# Substitutions in a nanobody modelled against a Vibrio lipoprotein

The target was a SmpA/OmlA domain-containing lipoprotein from Vibrio.

Target sequence: MKRTTSLSLMMFCLLGMTACSSVETGRPINYSMMERFTLGISTQENVKLTLGHPQAVVYVDDRTVYQYRFLKKTYNTKYIQAVDLVFNKQQRLIDITINDGQNDMLE

Starting nanobody, numbered sequentially along the chain: QVQLQESGGGLVQAGGSLRLSCAASGQTSSINQMGWFRQAPGKEREFVALIRWSSGTTYYADSVQGRFTISRDNAETTVYLQMNSLKPEDTAVYYCAALAFPSSGGRGPYNYWGQGTQVTVSS

Backbone model:
């Protein structure tokens, strides 16, 4: 009677090493905390108290954009969050742009 | 995904009244708040009024406080803006806005805009 063990031994060693590592940039963005925001009312200070300091601040015309970015890479996946919060001259939140997603990555 | 359709704009004399409506369709159960912004020619878009959906709490810009009233239909995902004592300064394109929080994992809040309705207040 022959036992087949090649699958578990070879795959276990390779998968075990790659499953133990990940690389993160920025802080995860908690979307549920954004439920407290009120369009036209919430200020730059309100947003910073809720989400922390943005990773970047961009000035376009009369508007200020807070940019929040998070990237997590594992052996075979990449997860991205990108949140832009736009403020008017009175420092009031007027627009939110969200881009997030997970891609399968083999490198 | 949410679609917003405004109606009720038009021409009215100063001191008059208009009522705007905004109907939401699509994934409306995810809507957290709905309201109105406006934009006059050569000016930036500005906040007018907003209602938080679950609590019914309302917010108004100082320039419209006491003259405008935002309300909602309890049975539908529709908001109204009753505009009284209209002034020429209220002339603008009025945009409906909604902020929605879908429950799916990895999906964040989305900000939606209607195409706008013109309000013109003549003297």
């Amino acid at each position: 009677m022959k036992r087949t063990t090649s699958l578990s031994l070879m795959m276990f060693c390779l998968l075990g090493m790659t499953a133990c590592s990940s690389v993160e940039t920025g802080r995860p963005i908690n979307y549920s905390m954004m439920e407290r925001f009120t369009l036209g009312i919430s200020t730059q200070e309100n947003v910073k108290l809720t989400l922390g300091h943005p990773q970047a601040v961009v000035y376009v015309d009369d508007r200020t954009v807070y940019q929040y970015r998070f990237l997590k890479k594992t052996y075979n996946t990449k997860y991205i969050q990108a949140v832009d919060l736009v403020f008017n001259k009175q420092q009031r939140l007027i627009d939110i742009t969200i881009n997030d997603g997970q891609n399968d990555m083999l490198e | 995904q949410v679609q917003l359709q405004e109606s009720g704009g038009g021409l009215v004399q100063a001191g008059g009244s208009l009522r705007l409506s905004c109907a939401a369709s699509g994934q409306t159960s995810s809507i957290n708040q709905m309201g109105w912004f406006r934009q006059a020619p050569g000016k930036e878009r500005e906040f007018v009024a907003l209602i938080r959906w679950s609590s019914g709490t309302t917010y108004y810009a100082d320039s419209v406080q006491g003259r405008f009233t935002i309300s909602r239909d309890n049975a539908e995902t529709t908001v109204y803006l009753q505009m009284n004592s209209l002034k020429p300064e209220d002339t603008a394109v009025y945009y409906c806005a909604a902020l929605a929080f879908p429950s799916s994992g990895g999906r964040g809040p989305y900000n939606y805009w209607g195409q706008g309705t013109q309000v013109t207040v003549s003297s």

Binding was never measured; all structures and outcomes were computed by a predictive model.

## 1. Positions 101 and 107

Substituting phenylalanine 101 to alanine and arginine 107 to isoleucine, both in CDR3, was predicted to impair binding. Phe101 had rested against the target's helical Met34 and Glu35, whereas alanine reached only Glu35. Residue 107 was marginal in either form, so lost nonpolar contact at 101 was the likelier, though unisolated, cause.

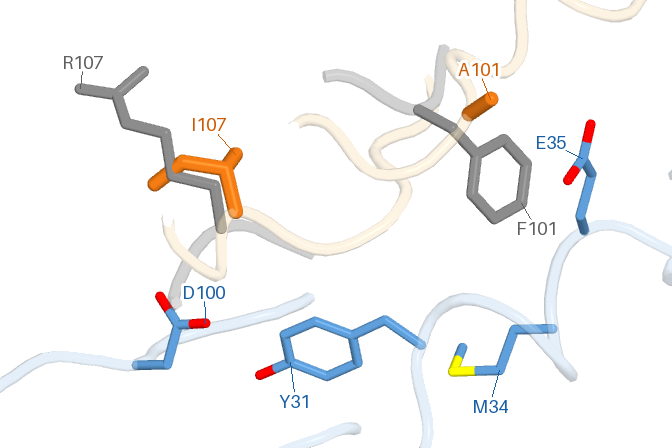
Phenylalanine 101 to alanine and arginine 107 to isoleucine near Tyr31, Met34, Glu35 and Asp100, with old side chains gray, new ones orange and target residues blue. These views use one predicted model apiece and draw its polar contacts as dashes; the text follows the consensus of the predictions, so the two can differ.

## 2. Position 50

Computed binding went up with leucine 50 to valine in CDR2. Both side chains only grazed the target's Thr38 and Leu39, leaving the gain unexplained by contacts. This design became the parent sequence.

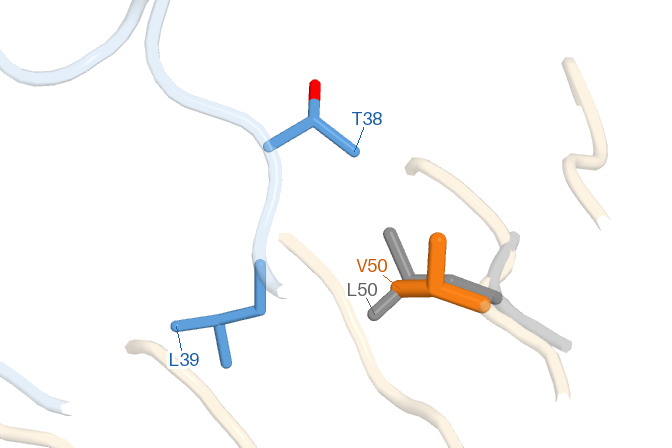
Leucine 50 to valine beside target Thr38 and Leu39.

## 3. Positions 52 and 106

Arginine 52 to phenylalanine in CDR2, with glycine 106 to lysine in CDR3, was predicted to be severely damaging. The model could no longer place the nanobody reliably. Arg52 had hydrogen-bonded to the target's Thr38 and the backbone of its Glu35 and Phe37, while Gly106 made little contact. Phenylalanine has no side-chain donors, which probably mattered, although both substitutions came together.

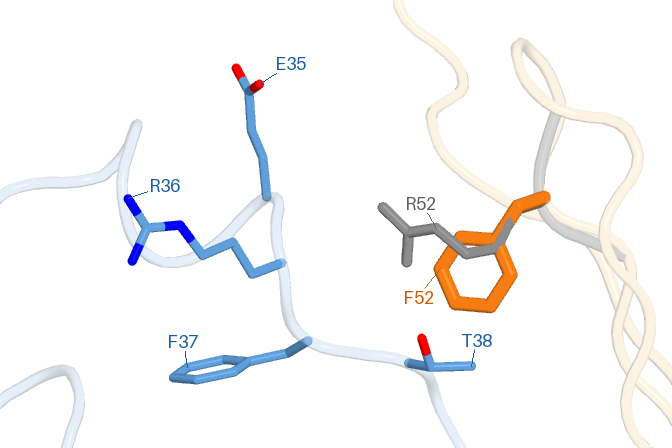
Arginine 52 to phenylalanine, superimposed on the parent pose, near target Glu35, Arg36, Phe37 and Thr38.

## 4. Positions 102 and 110

Two CDR3 substitutions, proline 102 to tyrosine and tyrosine 110 to arginine, were predicted to be advantageous. Neither original residue had touched the target consistently, nor did Tyr102, but Arg110 formed a salt bridge with the target's Asp100. Charge pairing was a plausible explanation, without being tested alone. Both substitutions entered the parent sequence.

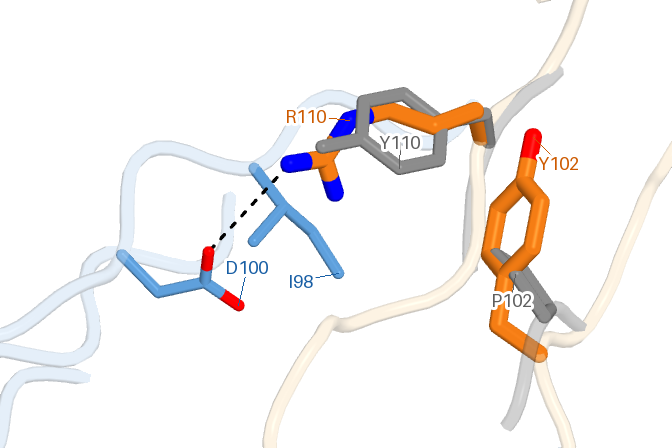
Proline 102 to tyrosine and tyrosine 110 to arginine, with target Ile98 and Asp100.

## 5. Position 109

Proline 109 to methionine in CDR3 made the nanobody much less likely to bind, by the model. Proline had nestled against the target's Tyr31, Met34 and Ile98; methionine lay against Met34 and Glu35 instead. Binder Asn111 gained a backbone hydrogen bond to target Ile96, but Gly108 and Arg110 lost their bonds to target Asp100, suggesting that the loop had shifted.

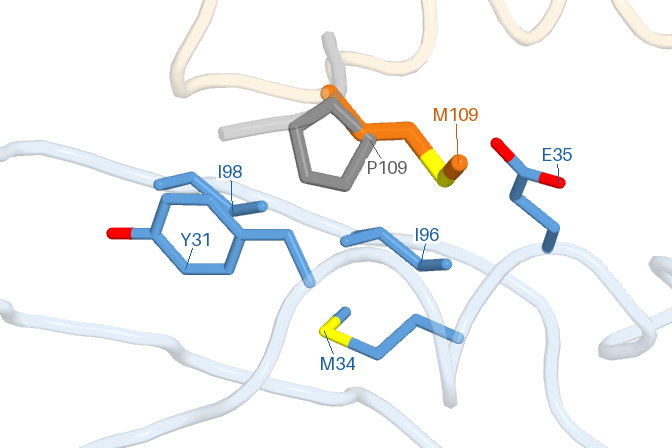
Proline 109 to methionine among target Tyr31, Met34, Glu35, Ile96 and Ile98.

## 6. Position 111

Asparagine 111 to leucine in CDR3 was predicted to improve binding. A hydrogen bond to the target's Asp95 gave way to packing against Asp95 and Leu39. The binder's framework Arg45 now paired with Asp95, so leucine may have covered nonpolar surface while the acid found another partner. The parent sequence took on Leu111.

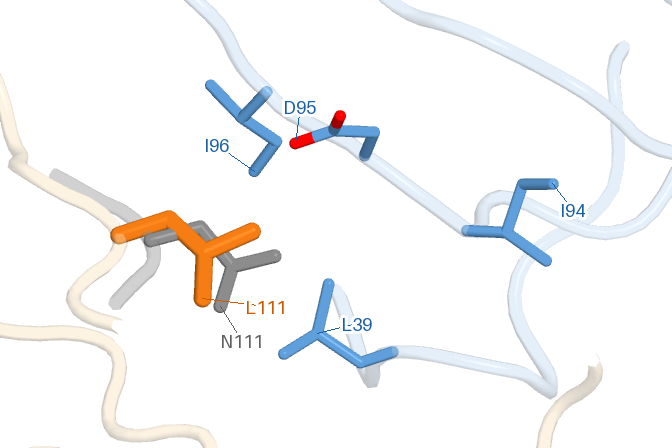
Asparagine 111 to leucine near target Leu39, Ile94, Asp95 and Ile96.

## 7. Position 33

With glutamine 33 to tryptophan in CDR1, computed binding went down sharply. Glutamine had hydrogen-bonded to the target backbone at Phe37 and Leu39. Tryptophan kept only the Phe37 bond, while lying against Thr38 and Leu39, and the bridge from binder Arg45 to target Asp95 disappeared. Extra bulk apparently could not replace an amide able to both donate and accept hydrogen bonds.

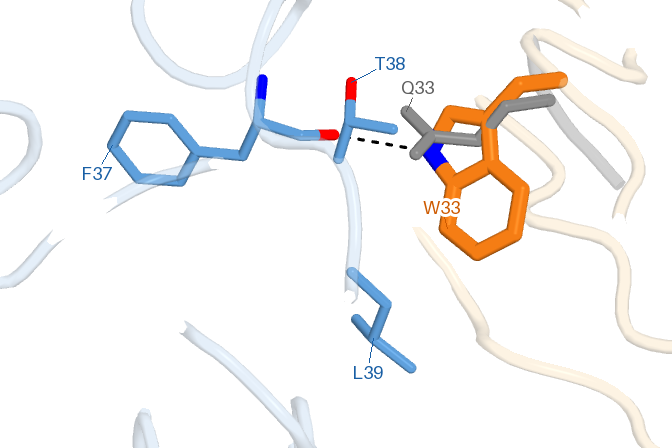
Glutamine 33 to tryptophan beside target Phe37, Thr38 and Leu39.

## 8. Position 109

Proline 109 to leucine was predicted to be strongly deleterious. Leucine still contacted the target's Tyr31, Met34 and Ile98, yet binder Gly106 and Gly108 lost their backbone hydrogen bonds to target Tyr79 and Asp100, respectively. Proline's ring restricts the backbone and may have held its neighbours in position.

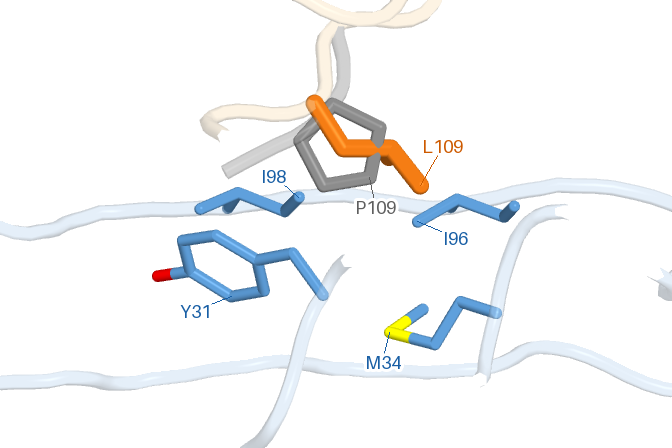
Proline 109 to leucine among target Tyr31, Met34, Ile96 and Ile98.

## 9. Positions 106 and 111

The design combining glycine 106 to alanine with leucine 111 to lysine was predicted to impair binding. Ala106 preserved the backbone bond to the target's Tyr79. Lys111 still lay against target Leu39 and Asp95 and added a salt bridge to the latter, but Arg45 lost its own. Lysine may merely have displaced that partner while bringing charge near a nonpolar residue, though its effect was not isolated.

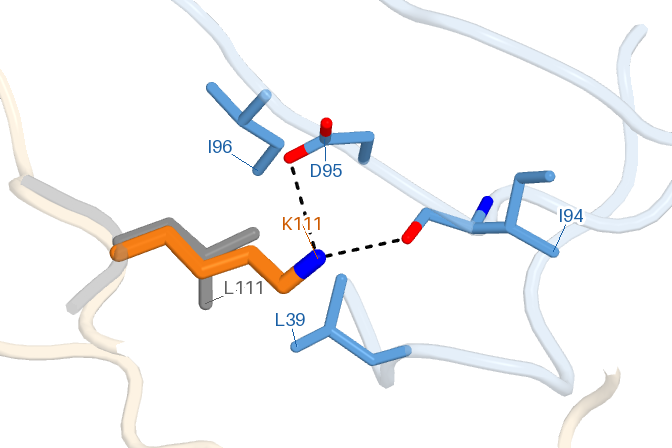
Leucine 111 to lysine near target Leu39, Ile94, Asp95 and Ile96.

## 10. Position 107

Arginine 107 to leucine was predicted to be neutral, and the parent sequence stood. Arginine had only skimmed the target's Tyr31 and Asp100, whereas leucine rested on Asp100. The charge seemed dispensable, which pointed further to Phe101 as the costly loss in the first design.

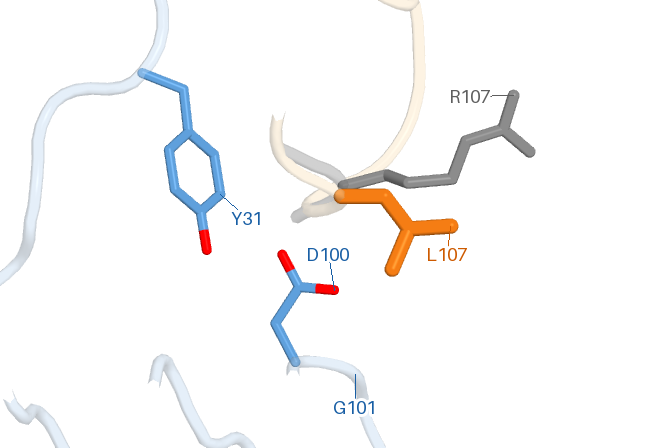
Arginine 107 to leucine near target Tyr31, Asp100 and Gly101.

## 11. Position 106

Computed binding hardly moved with glycine 106 to tyrosine, which was not retained. The backbone bond to the target's Tyr79 persisted, and the new ring contacted Tyr79 and Gln102, hydrogen-bonding to the latter. These additions evidently counted for little.

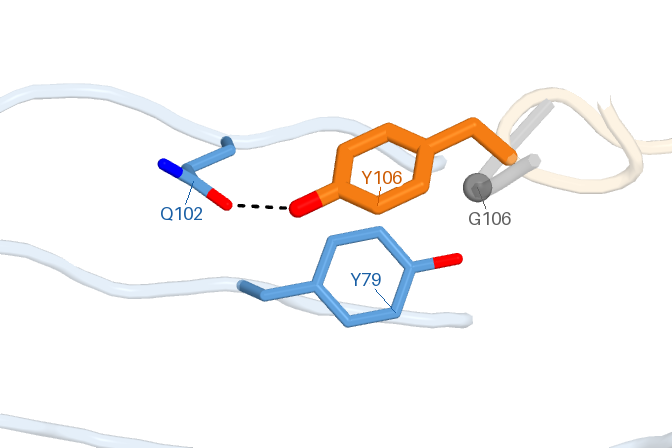
Glycine 106 to tyrosine beside target Tyr79 and Gln102.

## 12. Position 33

Glutamine 33 to arginine was predicted to be highly damaging. Arginine bonded to the target backbone at Glu35 and Phe37, giving up both the hydrogen bond and the packing at Leu39. Like tryptophan, it cannot accept a hydrogen bond through its side chain, which might explain their shared loss.

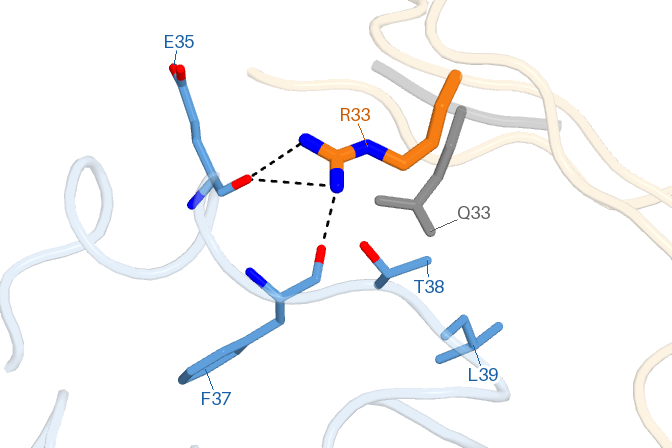
Glutamine 33 to arginine near target Glu35, Phe37, Thr38 and Leu39.

## 13. Positions 109 and 111

A design carrying proline 109 to alanine and leucine 111 to asparagine was far less likely to bind, by the model. Alanine touched the target's Ile98 but no longer Tyr31 or Met34. Asn111 recovered its hydrogen bond to target Asp95, while Arg45 lost its bridge there. Both probably contributed, since one shrank a nonpolar contact and the other reversed an earlier gain.

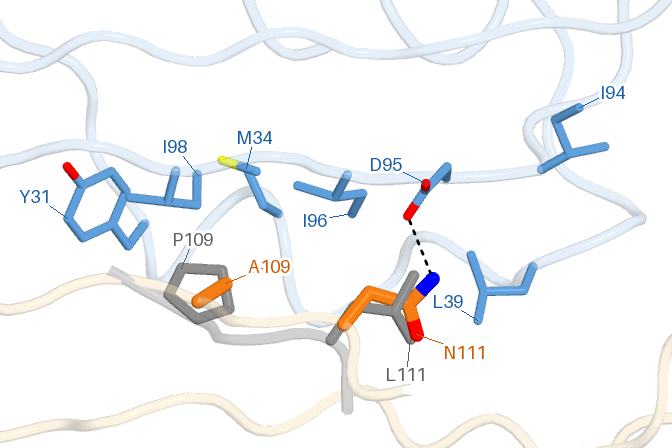
Proline 109 to alanine and leucine 111 to asparagine, with target Tyr31, Met34, Leu39, Asp95 and Ile98.

## 14. Positions 52 and 109

Computed binding fell steeply with arginine 52 to serine plus proline 109 to leucine. The short serine kept none of arginine's hydrogen bonds, and Leu109 contacted only the target's Met34. A new salt bridge from binder Arg107 to target Glu35 did not compensate. Leu109 alone had already been predicted to be very damaging, so serine's share remained uncertain.

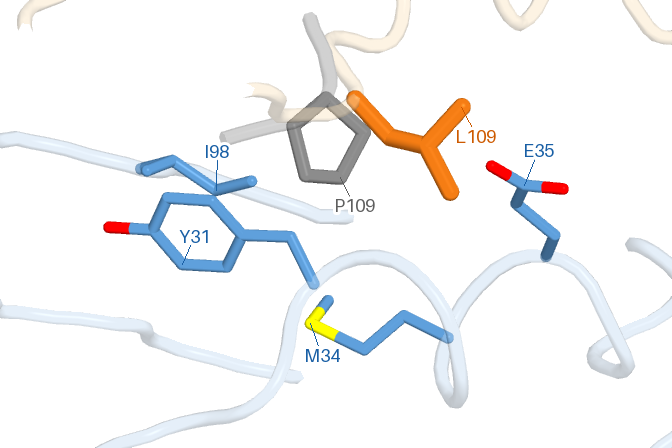
Proline 109 to leucine near target Tyr31, Met34, Glu35 and Ile98.

## 15. Position 106

Glycine 106 to arginine was predicted to be tolerated, without displacing the parent sequence. It kept the backbone bond to the target's Tyr79 and added a hydrogen bond to Gln102. Tolerance of a long cation here suggested that the third design had suffered mainly from losing Arg52.

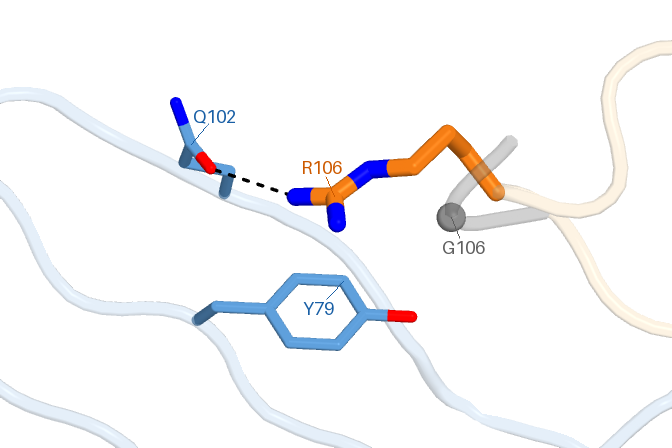
Glycine 106 to arginine beside target Tyr79 and Gln102.

## 16. Position 109

For proline 109 to valine, the prediction was impaired binding, though less severely than with leucine or methionine. Valine maintained contact with the target's Tyr31, Met34 and Ile98, but the backbone bonds from binder Gly106 and Gly108 were again lost. Nonpolar character seemed insufficient without proline's shape.

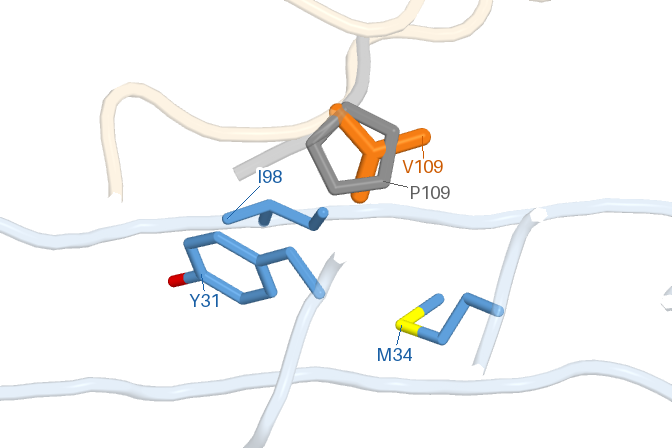
Proline 109 to valine among target Tyr31, Met34 and Ile98.

## 17. Position 106

Glycine 106 to phenylalanine left computed binding about level and was not carried forward. The ring settled against the target's Tyr79 and the backbone bond survived, consistent with a position that contributed through its main chain.

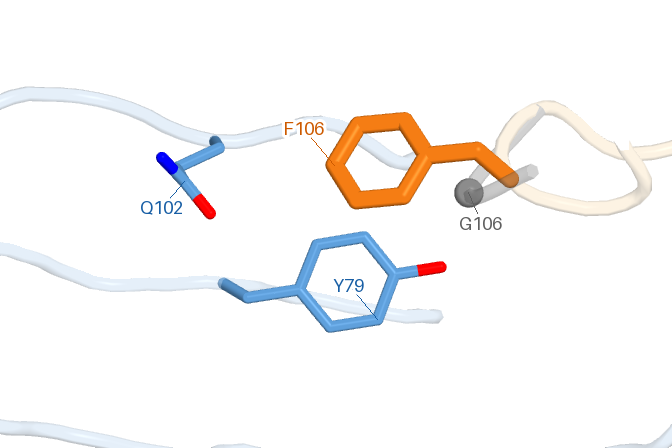
Glycine 106 to phenylalanine near target Tyr79 and Gln102.

## 18. Position 59

Tyrosine 59 to leucine in CDR2 was predicted to be neutral, leaving the parent sequence unchanged. Tyrosine had covered the target's Thr38 and Ile41, and leucine kept only Ile41. Binder Val50 now pressed against Thr38, perhaps offsetting the loss.

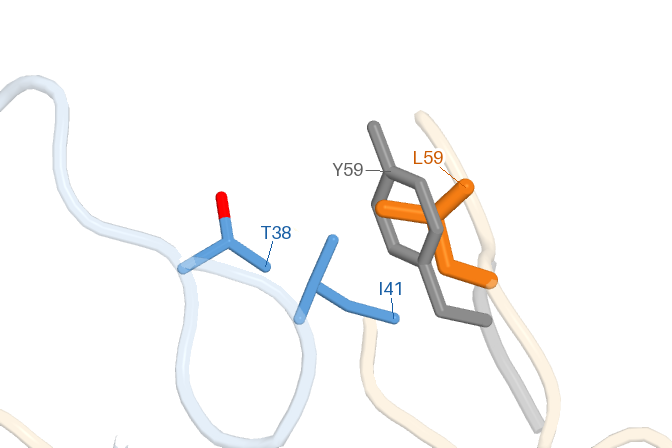
Tyrosine 59 to leucine beside target Thr38 and Ile41.

## What the predictions favoured

The sixth design was the best overall, carrying Val50, Tyr102, Arg110 and Leu111. It had a confidently modelled interface and was predicted to bind far better than the starting nanobody.

Final sequence: QVQLQESGGGLVQAGGSLRLSCAASGQTSSINQMGWFRQAPGKEREFVAVIRWSSGTTYYADSVQGRFTISRDNAETTVYLQMNSLKPEDTAVYYCAALAFYSSGGRGPRLYWGQGTQVTVSS

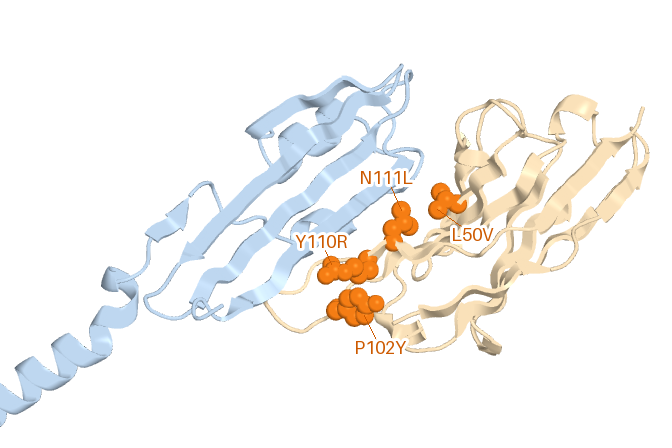
The final complex, with the target pale blue, the nanobody pale orange and side chains differing from the start as orange spheres.

Along the target backbone from Glu35 to Leu39, the predictions favoured well-matched hydrogen-bonding groups, supplied by Gln33 and, on less direct evidence, Arg52. The target's nonpolar surface suited Pro109 against Tyr31, Met34 and Ile98, Leu111 against Leu39, and probably Phe101 against Met34. Its acidic Asp95 and Asp100 were met by Arg45 and Arg110, although neither arginine was varied alone. Valine was preferred to leucine at binder position 50, while positions 59, 106 and 107 accepted the single substitutions tried without benefit.

The model argued against replacing Pro109, enlarging Gln33, removing Arg52 or, more tentatively, placing lysine at 111. New side-chain contacts did not make up for disturbed hydrogen bonds to or from the backbone.